Designing a Nanobody Against Phosphoribosyl-AMP Cyclohydrolase

The target is phosphoribosyl-AMP cyclohydrolase, an enzyme of histidine biosynthesis. Its site for this nanobody spans strands, neighboring loops and part of a helix.

Target sequence: MSGLDPAIAARLKRNADGLVAAIAQQRGTGEVLMMAWMDDEALHRTLTTRRATYFSRSRQQYWVKGETSGHTQQVHDVRLDCDGDTILLVVDQQGAACHTGDRTCFDADALLPADS

Starting nanobody: EVQLVESGGGLVQPGGSLRLSCAASGFEIRYHMMSWVRQAPGKGLEWIGRIGARGNLKYNPSLESLVTISRDNSKNTLYLQMNSLRAEDTATYYCARAAPGDGPSYDYLGLGVWGQGTTVTVSS

Backbone model:
């Protein structure tokens, strides 16, 4: 049983695995850093600690971003999209958001080259 | 400090059953993937199975009919039920917490924290 505020929990549209998408955005610049997944408990911990906390599907465990690497995400704002199926985290990202060492998880693999 | 302490091992007759416990301290098992591993005398480590933070189970296919992993989050304790034991199940049994990840991608996911083990001897 999650400790998530029932009023918030009622607004979430979770996928078949009980998860909602979470997008991390750099405060100030608007840079999109990464996407991951949350269940009710991950969102609860994020809201109460202001440390971005996600659920890993492949590892089947919770993880606090940057807890071991130091590349932390301090949370300043949390918003739910209009359909209730995606969370936006506005964070201060320390260092690289991606395990590859890139600032964002979207830096390495362009499918359509950016217009100049 | 993070600790795992296994218990419940001992001498058991072939065909018998045994439940091992793994008491965790310094962290809450409900947030982590937890595993059981065993090592028979003179042999390498053999993975038994795991339970994910949300209860999802996966077992070594060769052991799946013989073992059941469960946990009690309120007691912060992981369990391994073993049935129909045979001499080849003689081993030291360890519980382990998966190493924490840091990212949505594939970091090293080895077993980060281990218990001291509990010995099960199956002897006629």
């Amino acid at each position: 049983m999650s400790g998530l505020d029932p009023a918030i929990a009622a607004r979430l549209k979770r996928n078949a695995d009980g998860l909602v998408a979470a997008i991390a955005q750099q405060r100030g610049t608007g840079e999109v850093l990464m996407m991951a997944w949350m269940d009710d408990e991950a969102l609860h911990r994020t809201l109460t600690t202001r440390r971005a906390t996600y659920f890993s599907r492949s590892r089947q465990q919770y993880w606090v971003k940057g807890e071991t690497s130091g590349h932390t995400q301090q949370v300043h704002d949390v918003r739910l999209d209009c359909d209730g199926d995606t969370i936006l985290l506005v964070v201060d990202q320390q260092g690289a958001a991606c395990h590859t060492g890139d600032r964002t998880c979207f830096d390495a693999d362009a499918l359509l080259p950016a217009d100049s | 400090e993070v600790q795992l302490v296994e218990s419940g091992g001992g001498l058991v007759q072939p065909g018998g059953s045994l439940r091992l416990s793994c008491a965790a301290s310094g962290f809450e098992i409900r947030y982590h993937m937890m595993s059981w591993v065993r090592q028979a005398p003179g042999k390498g480590l053999e993975w038994i199975g795991r339970i994910g933070a949300r209860g999802n189970l996966k077992y070594n296919p060769s052991l799946e009919s013989l073992v059941t992993i469960s946990r009690d989050n309120s007691k912060n304790t992981l369990y391994l039920q073993m049935n129909s034991l045979r001499a080849e199940d003689t081993a030291t049994y360890y519980c382990a917490r998966a190493a924490p990840g840091d990212g949505p991608s594939y970091d090293y996911l080895g077993l980060g924290v281990w218990g001291q083990g509990t010995t099960v001897t199956v002897s006629s």

The target's strands contribute F55 and Q60 through V64, the helix supplies E41 and R45, and the loops include D39, R59, K65 through S69, H71 and H99. All structures and outcomes here come from computation, and none has been measured. Each trial mutates the parent sequence, meaning the best nanobody so far.

1. What happens when Y31→W in CDR1 is combined with R54→V in CDR2? Prediction: The pair is computed to be strongly unfavorable, and the parent sequence stays. In the parent, binder R54 forms a salt bridge with target D39, rests against target F55 and hydrogen-bonds to the target D17 backbone, while binder Y31 hydrogen-bonds to target E41. The variant cannot be placed reliably. Valine's lack of charge and reach is a plausible cause, though neither mutation is tested alone.

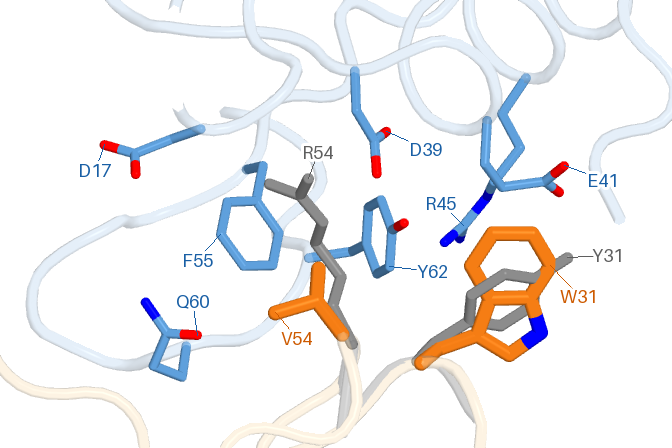
Y31→W and R54→V overlaid on the parent pose near target D39, E41, F55 and Y62, with old side chains gray, new ones orange and target residues blue. The close-ups each come from a single predicted structure, whose polar contacts are dashed; the text goes by what most predictions agree on, which may be fewer bonds.

2. How does R54→I fare alongside D102→M in CDR3? Prediction: The variant underperforms badly in silico and is dropped. No dependable binding mode emerges. Binder R54 and D102 form salt bridges with target D39 and K65, respectively, and D102 also hydrogen-bonds to target G66 and S69. Hydrophobic replacements presumably undo both polar anchors.

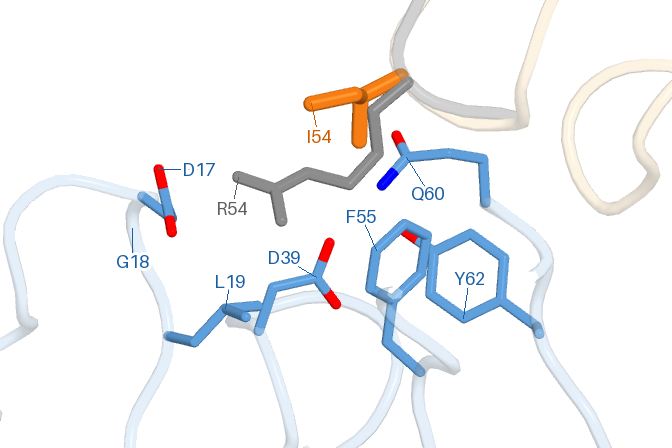
R54→I overlaid on the parent pose near target D17, D39 and F55.

3. What follows from H32→F in CDR1 and S105→G in CDR3? Prediction: The mutations are expected to enhance affinity, and both enter the parent sequence. Binder residue 32 only grazes target Q60 and Q61 before and after, while G105 gives up serine's hydrogen bond to target H99. These contacts do not explain the gain, although glycine may let the loop settle more comfortably.

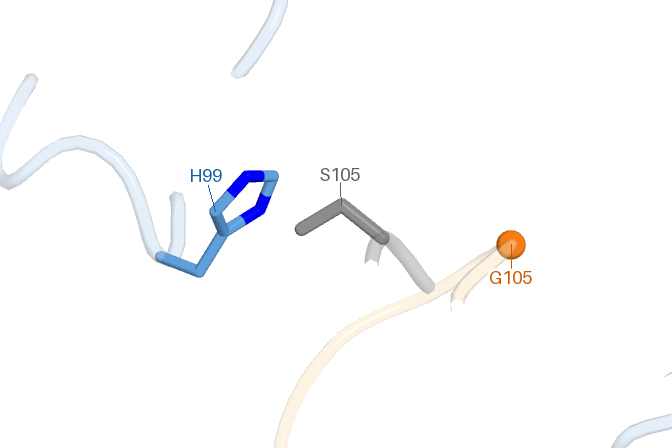
S105→G beside target H99.

4. What do F32→D and M33→Q in CDR1 do together with G105→P? Prediction: The predicted effect is negative, so none is kept. Binder Q33 hydrogen-bonds to the target R59 backbone and P105 lies against target H99, but the binder backbone at 33 and 99 loses its hydrogen bonds to target Q61. Binder D32 stays peripheral. The new contacts may not repay the loosened hold on that strand.

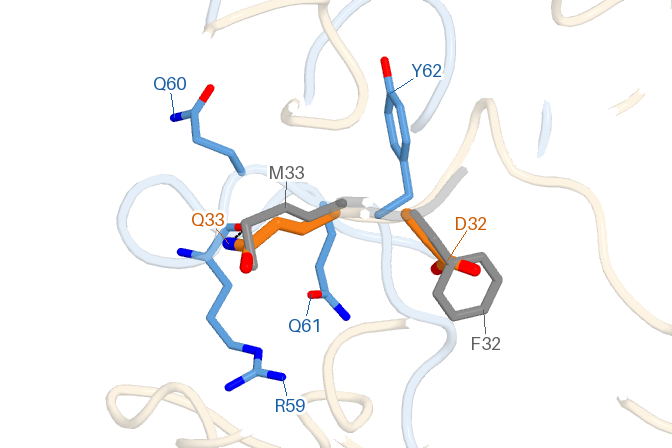
M33→Q and F32→D near target R59, Q60, Q61 and Y62.

5. How does Y31→W behave with the CDR3 mutations A99→L and Y106→T? Prediction: The computed effect is neutral, and the parent sequence is retained. Binder W31 preserves tyrosine's packing against target E41, R45 and Y62, though not its hydrogen bond to E41. Binder L99 still bonds to target R59 and Q61 through its backbone, which may explain the tolerance there. Binder T106 keeps contact with target H99 and adds a backbone hydrogen bond to target R59.

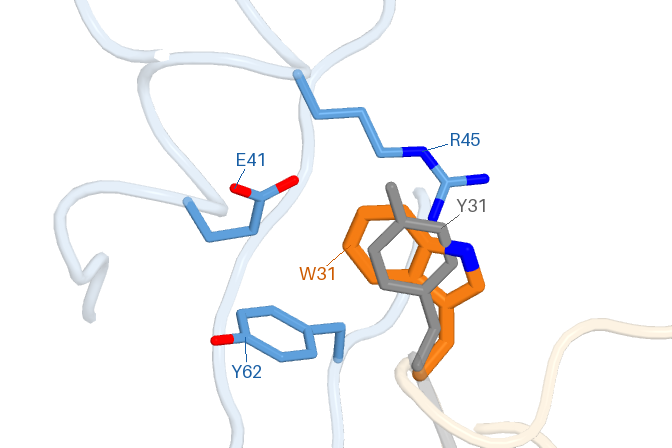
Y31→W beside target E41, R45 and Y62.

6. What comes of mutating all three CDRs with R30→S, G52→L and Y106→W? Prediction: The set is predicted to diminish binding sharply and is discarded. With no trustworthy complex, the cause is uncertain. Serine cannot reproduce binder R30's salt bridge with target E41, leucine adds bulk near target Q60, and tryptophan enlarges the ring that meets target H99.

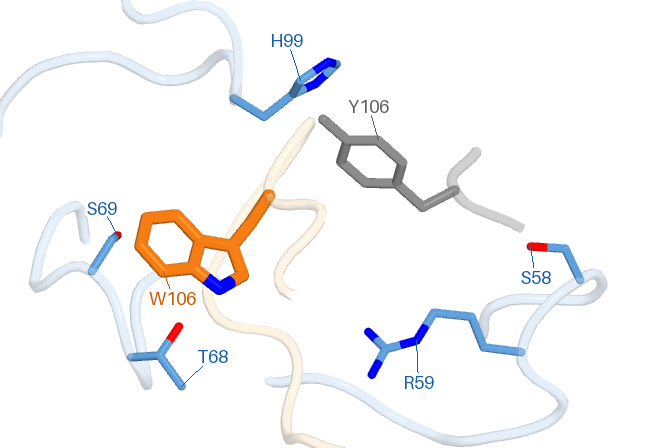
Y106→W overlaid on the parent pose near target R59, T68 and H99.

7. What if Y31→W accompanies A98→G and P104→N in CDR3? Prediction: This variant outperforms in silico and becomes the parent sequence. Binder P104 lies against target M34 and W63, whereas N104 hydrogen-bonds to target K65, S69, H71 and the A96 backbone. An amide can both donate and accept hydrogen bonds, which plausibly suits these polar loops, but its contribution is not isolated. Binder W31 keeps the aromatic packing, G98 makes little contact, and Y106 loses its packing against target H99.

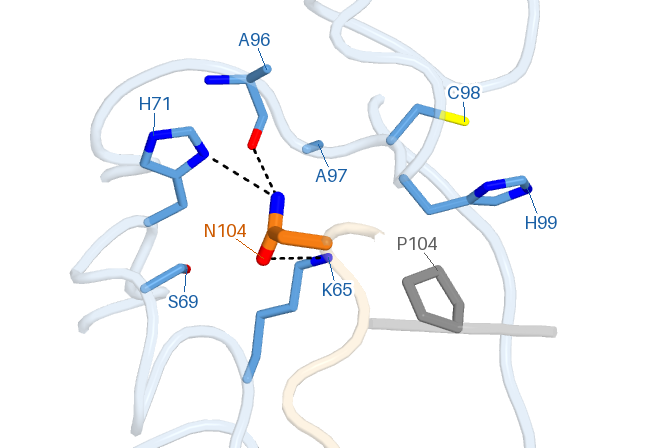
P104→N near target K65, S69, H71 and A96, with the old binder overlaid on the new pose.

8. What is the effect of R30→H with G101→D and D102→L in CDR3? Prediction: They are expected to reduce affinity and are left behind. Binder H30 loses the salt bridge to target E41, and L102 forfeits aspartate's hydrogen bonds to target G66, T68 and S69. Binder D101 gains contacts with target W63 and T68, and binder E28 pairs with target R45, but such additions apparently cannot compensate.

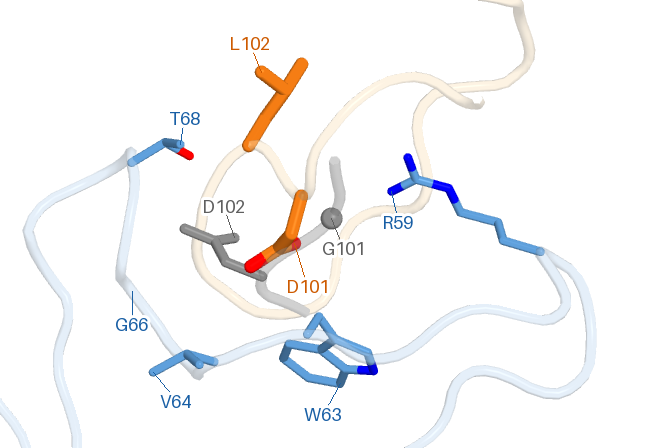
D102→L and G101→D near target W63, G66 and T68, with the old binder overlaid on the new pose.

9. How does the nanobody respond to R54→G, N104→M and, further along CDR3, Y108→N? Prediction: The predicted effect is strongly negative, leaving the parent sequence in place. The variant has no reliable placement. Glycine removes the side chain that reaches target D39 and F55, and methionine lacks the amide that engages target K65, S69 and H71. Binder Y108 only brushes target R59, so its replacement seems the least likely cause.

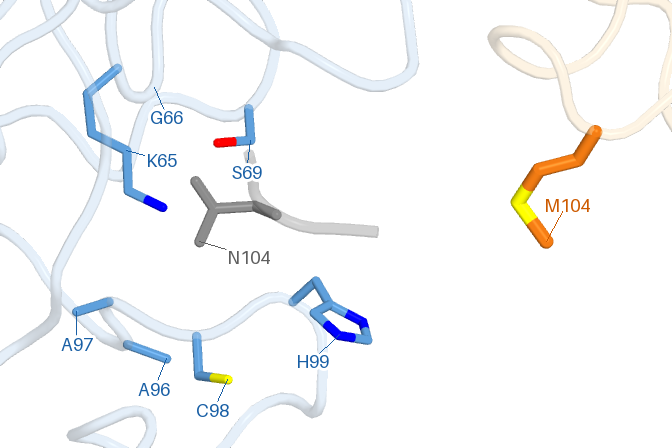
N104→M overlaid on the parent pose near target K65, S69 and A96.

10. What about R54→H with N104→Q? Prediction: The pair is computed to be unfavorable and is not adopted. Binder H54 still lies against target D39 and F55 and hydrogen-bonds to target D39 and Y62, but the salt bridge and the bond to target D17 disappear. Binder Q104 rests against target H99 without asparagine's hydrogen bonds. Polarity alone seems insufficient, and charge at 54, length at 104, or both may matter.

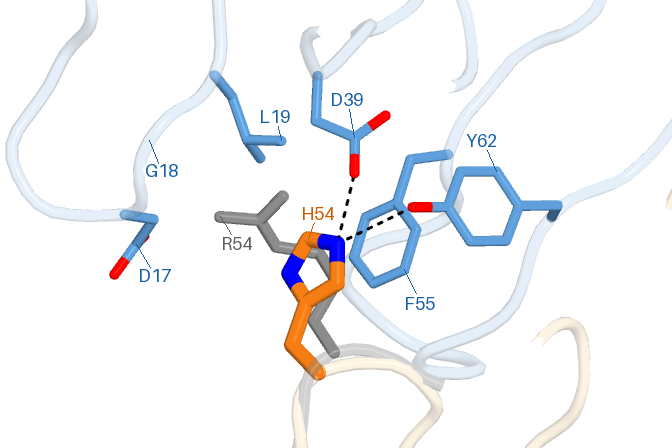
R54→H beside target D17, D39, F55 and Y62.

11. What results from N56→S in CDR2 and A99→Y? Prediction: Modelled binding is essentially unchanged, so the parent sequence stands. Binder S56 trades packing against target Q60 for a hydrogen bond, and binder D102 regains a salt bridge with target K65, without net benefit. Binder Y99 keeps the backbone bonds to target R59 and Q61, again suggesting room for a larger side chain.

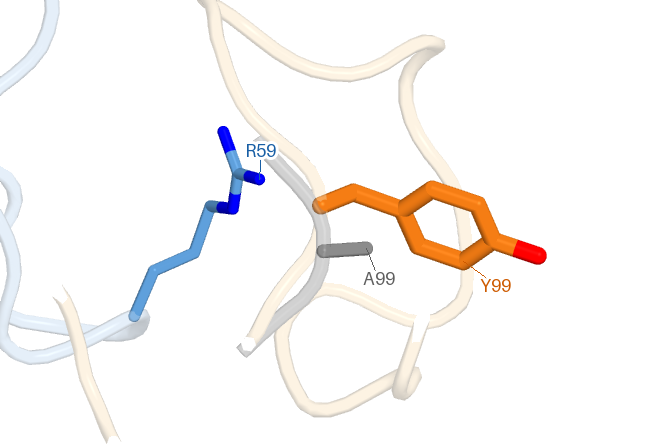
A99→Y beside target R59.

12. How does the reversion W31→Y perform with G101→F? Prediction: The pair is predicted to boost binding, and both mutations pass into the parent sequence. Binder Y31 recovers its hydrogen bond to target E41. Where binder G101 only skims the surface, F101 settles against target R59 and W63, whose flat side-chain groups suit an aromatic partner. Binder M33 also gains packing against target Q60 as N56 loses it. Either mutation, or both, could supply the gain.

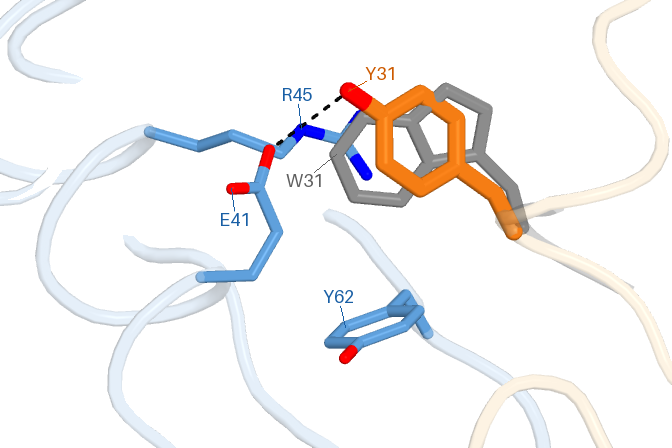
W31→Y beside target E41, R45 and Y62.

13. What happens with M33→Y and the CDR3 mutation G110→L? Prediction: They are expected to reduce affinity greatly, and neither is kept. No convincing complex is obtained. Binder M33 fits against target Q60 while its backbone bonds to target Q61, so a rigid ring might crowd that strand. Binder G110 has no lasting target contact, but leucine there could distort CDR3.

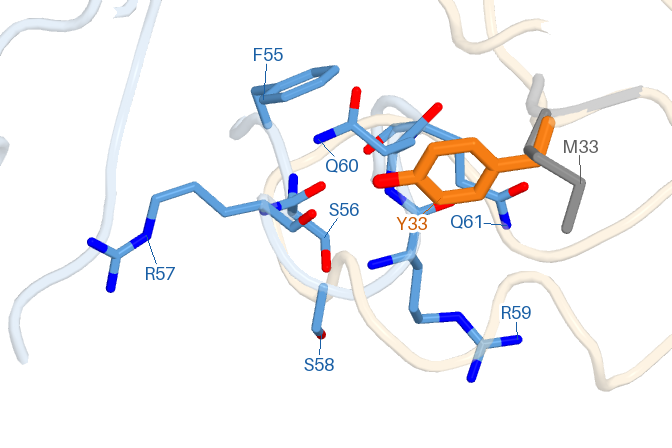
M33→Y overlaid on the parent pose near target R59, Q60 and Q61.

14. How do A99→S and D102→T affect the design? Prediction: The variant underperforms by a wide margin in silico and is set aside. Its position on the target is unresolved. In the parent, binder D102 hydrogen-bonds to target G66, T68 and S69, and a carboxylate suits the backbone NH and hydroxyl groups of such a loop. Since binder position 99 tolerates leucine and tyrosine, losing aspartate is the likelier cause.

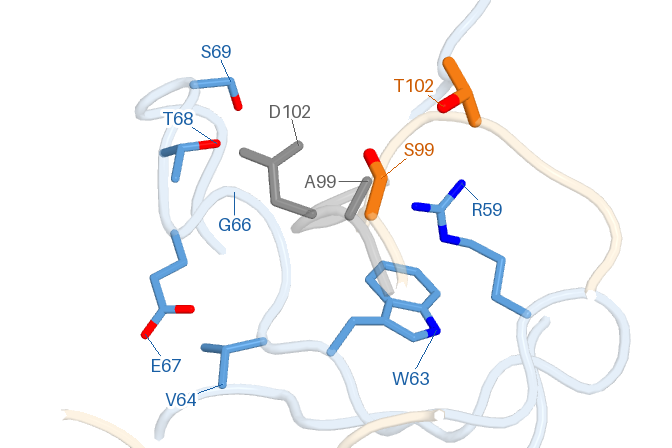
D102→T and A99→S overlaid on the parent pose near target R59, G66, T68 and S69.

15. What is the outcome of A53→M in CDR2 with G103→D in CDR3? Prediction: The combination is computed to be highly unfavorable, and the parent sequence remains. The variant yields no credible binding geometry. Binder A53 pairs its backbone with target Q60 and nestles against target Q61 and Y62, while binder G103 lightly touches target W63, K65, C98 and H99. Either spot may lack room for its new side chain.

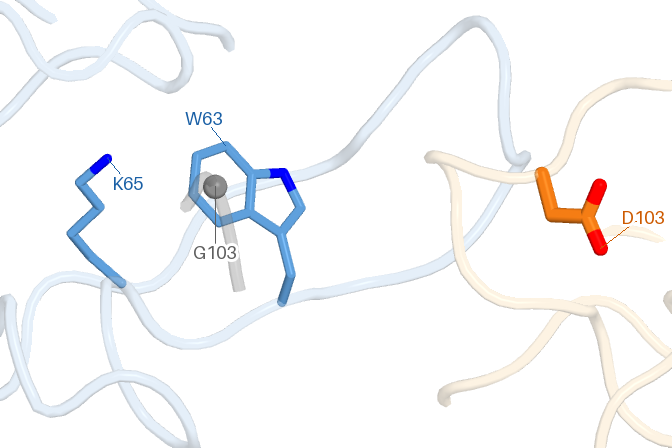
G103→D overlaid on the parent pose near target W63 and K65.

16. What do Y31→G and A53→V produce? Prediction: They are predicted to diminish binding severely and are not carried forward. Binder V53 preserves alanine's contacts with target Q60, Q61 and Y62. Binder G31, however, loses tyrosine's hold on target E41, R45 and Y62, including the backbone pairing, and binder N56 exchanges its hydrogen bond to target Q60 for packing. The missing ring is the most plausible explanation.

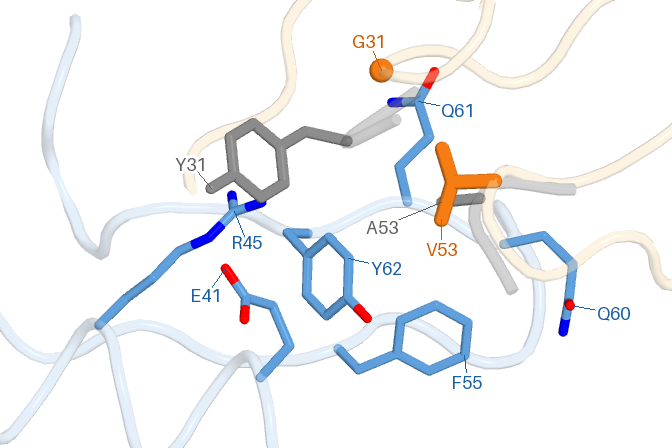
A53→V and Y31→G near target E41, R45, Q60 and Y62.

The best design overall comes from trial 12 and differs from the start by H32→F, A98→G, G101→F, P104→N and S105→G. It far outperforms the starting nanobody in silico, although confidence in its predicted interface is moderate.

Final nanobody: EVQLVESGGGLVQPGGSLRLSCAASGFEIRYFMMSWVRQAPGKGLEWIGRIGARGNLKYNPSLESLVTISRDNSKNTLYLQMNSLRAEDTATYYCARGAPFDGNGYDYLGLGVWGQGTTVTVSS

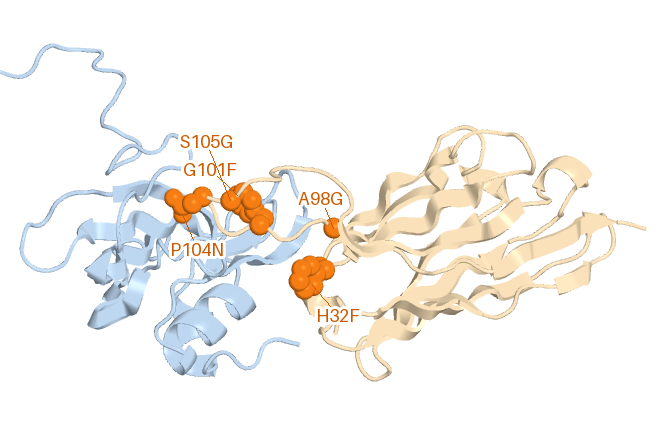
The final complex, with the target pale blue, the binder pale orange and side chains that differ from the start as orange spheres.

Because the mutations come in groups, preferences at single positions are inferences. In CDR1, the predictions favor an aromatic residue at binder position 31 against target E41, R45 and Y62, with tyrosine adding a hydrogen bond, and arginine at 30 to pair with target E41. In CDR2, they favor arginine at 54, reaching target D39 and F55. In CDR3, they favor phenylalanine at 101 against target R59 and W63, aspartate at 102 for the target loop from G66 to S69, and asparagine at 104 for target K65, H71 and A96.

The favored designs also keep backbone hydrogen bonds from binder positions 33, 53 and 99 to target Q60 and Q61, with methionine at 33, alanine at 53 and more latitude at 99. The predictions argue against removing the charges at binder positions 30, 54 and 102, stripping the ring from 31, or lengthening the side chain at 104. They also suggest caution about adding bulk at 33, 52, 53, 103 and 110.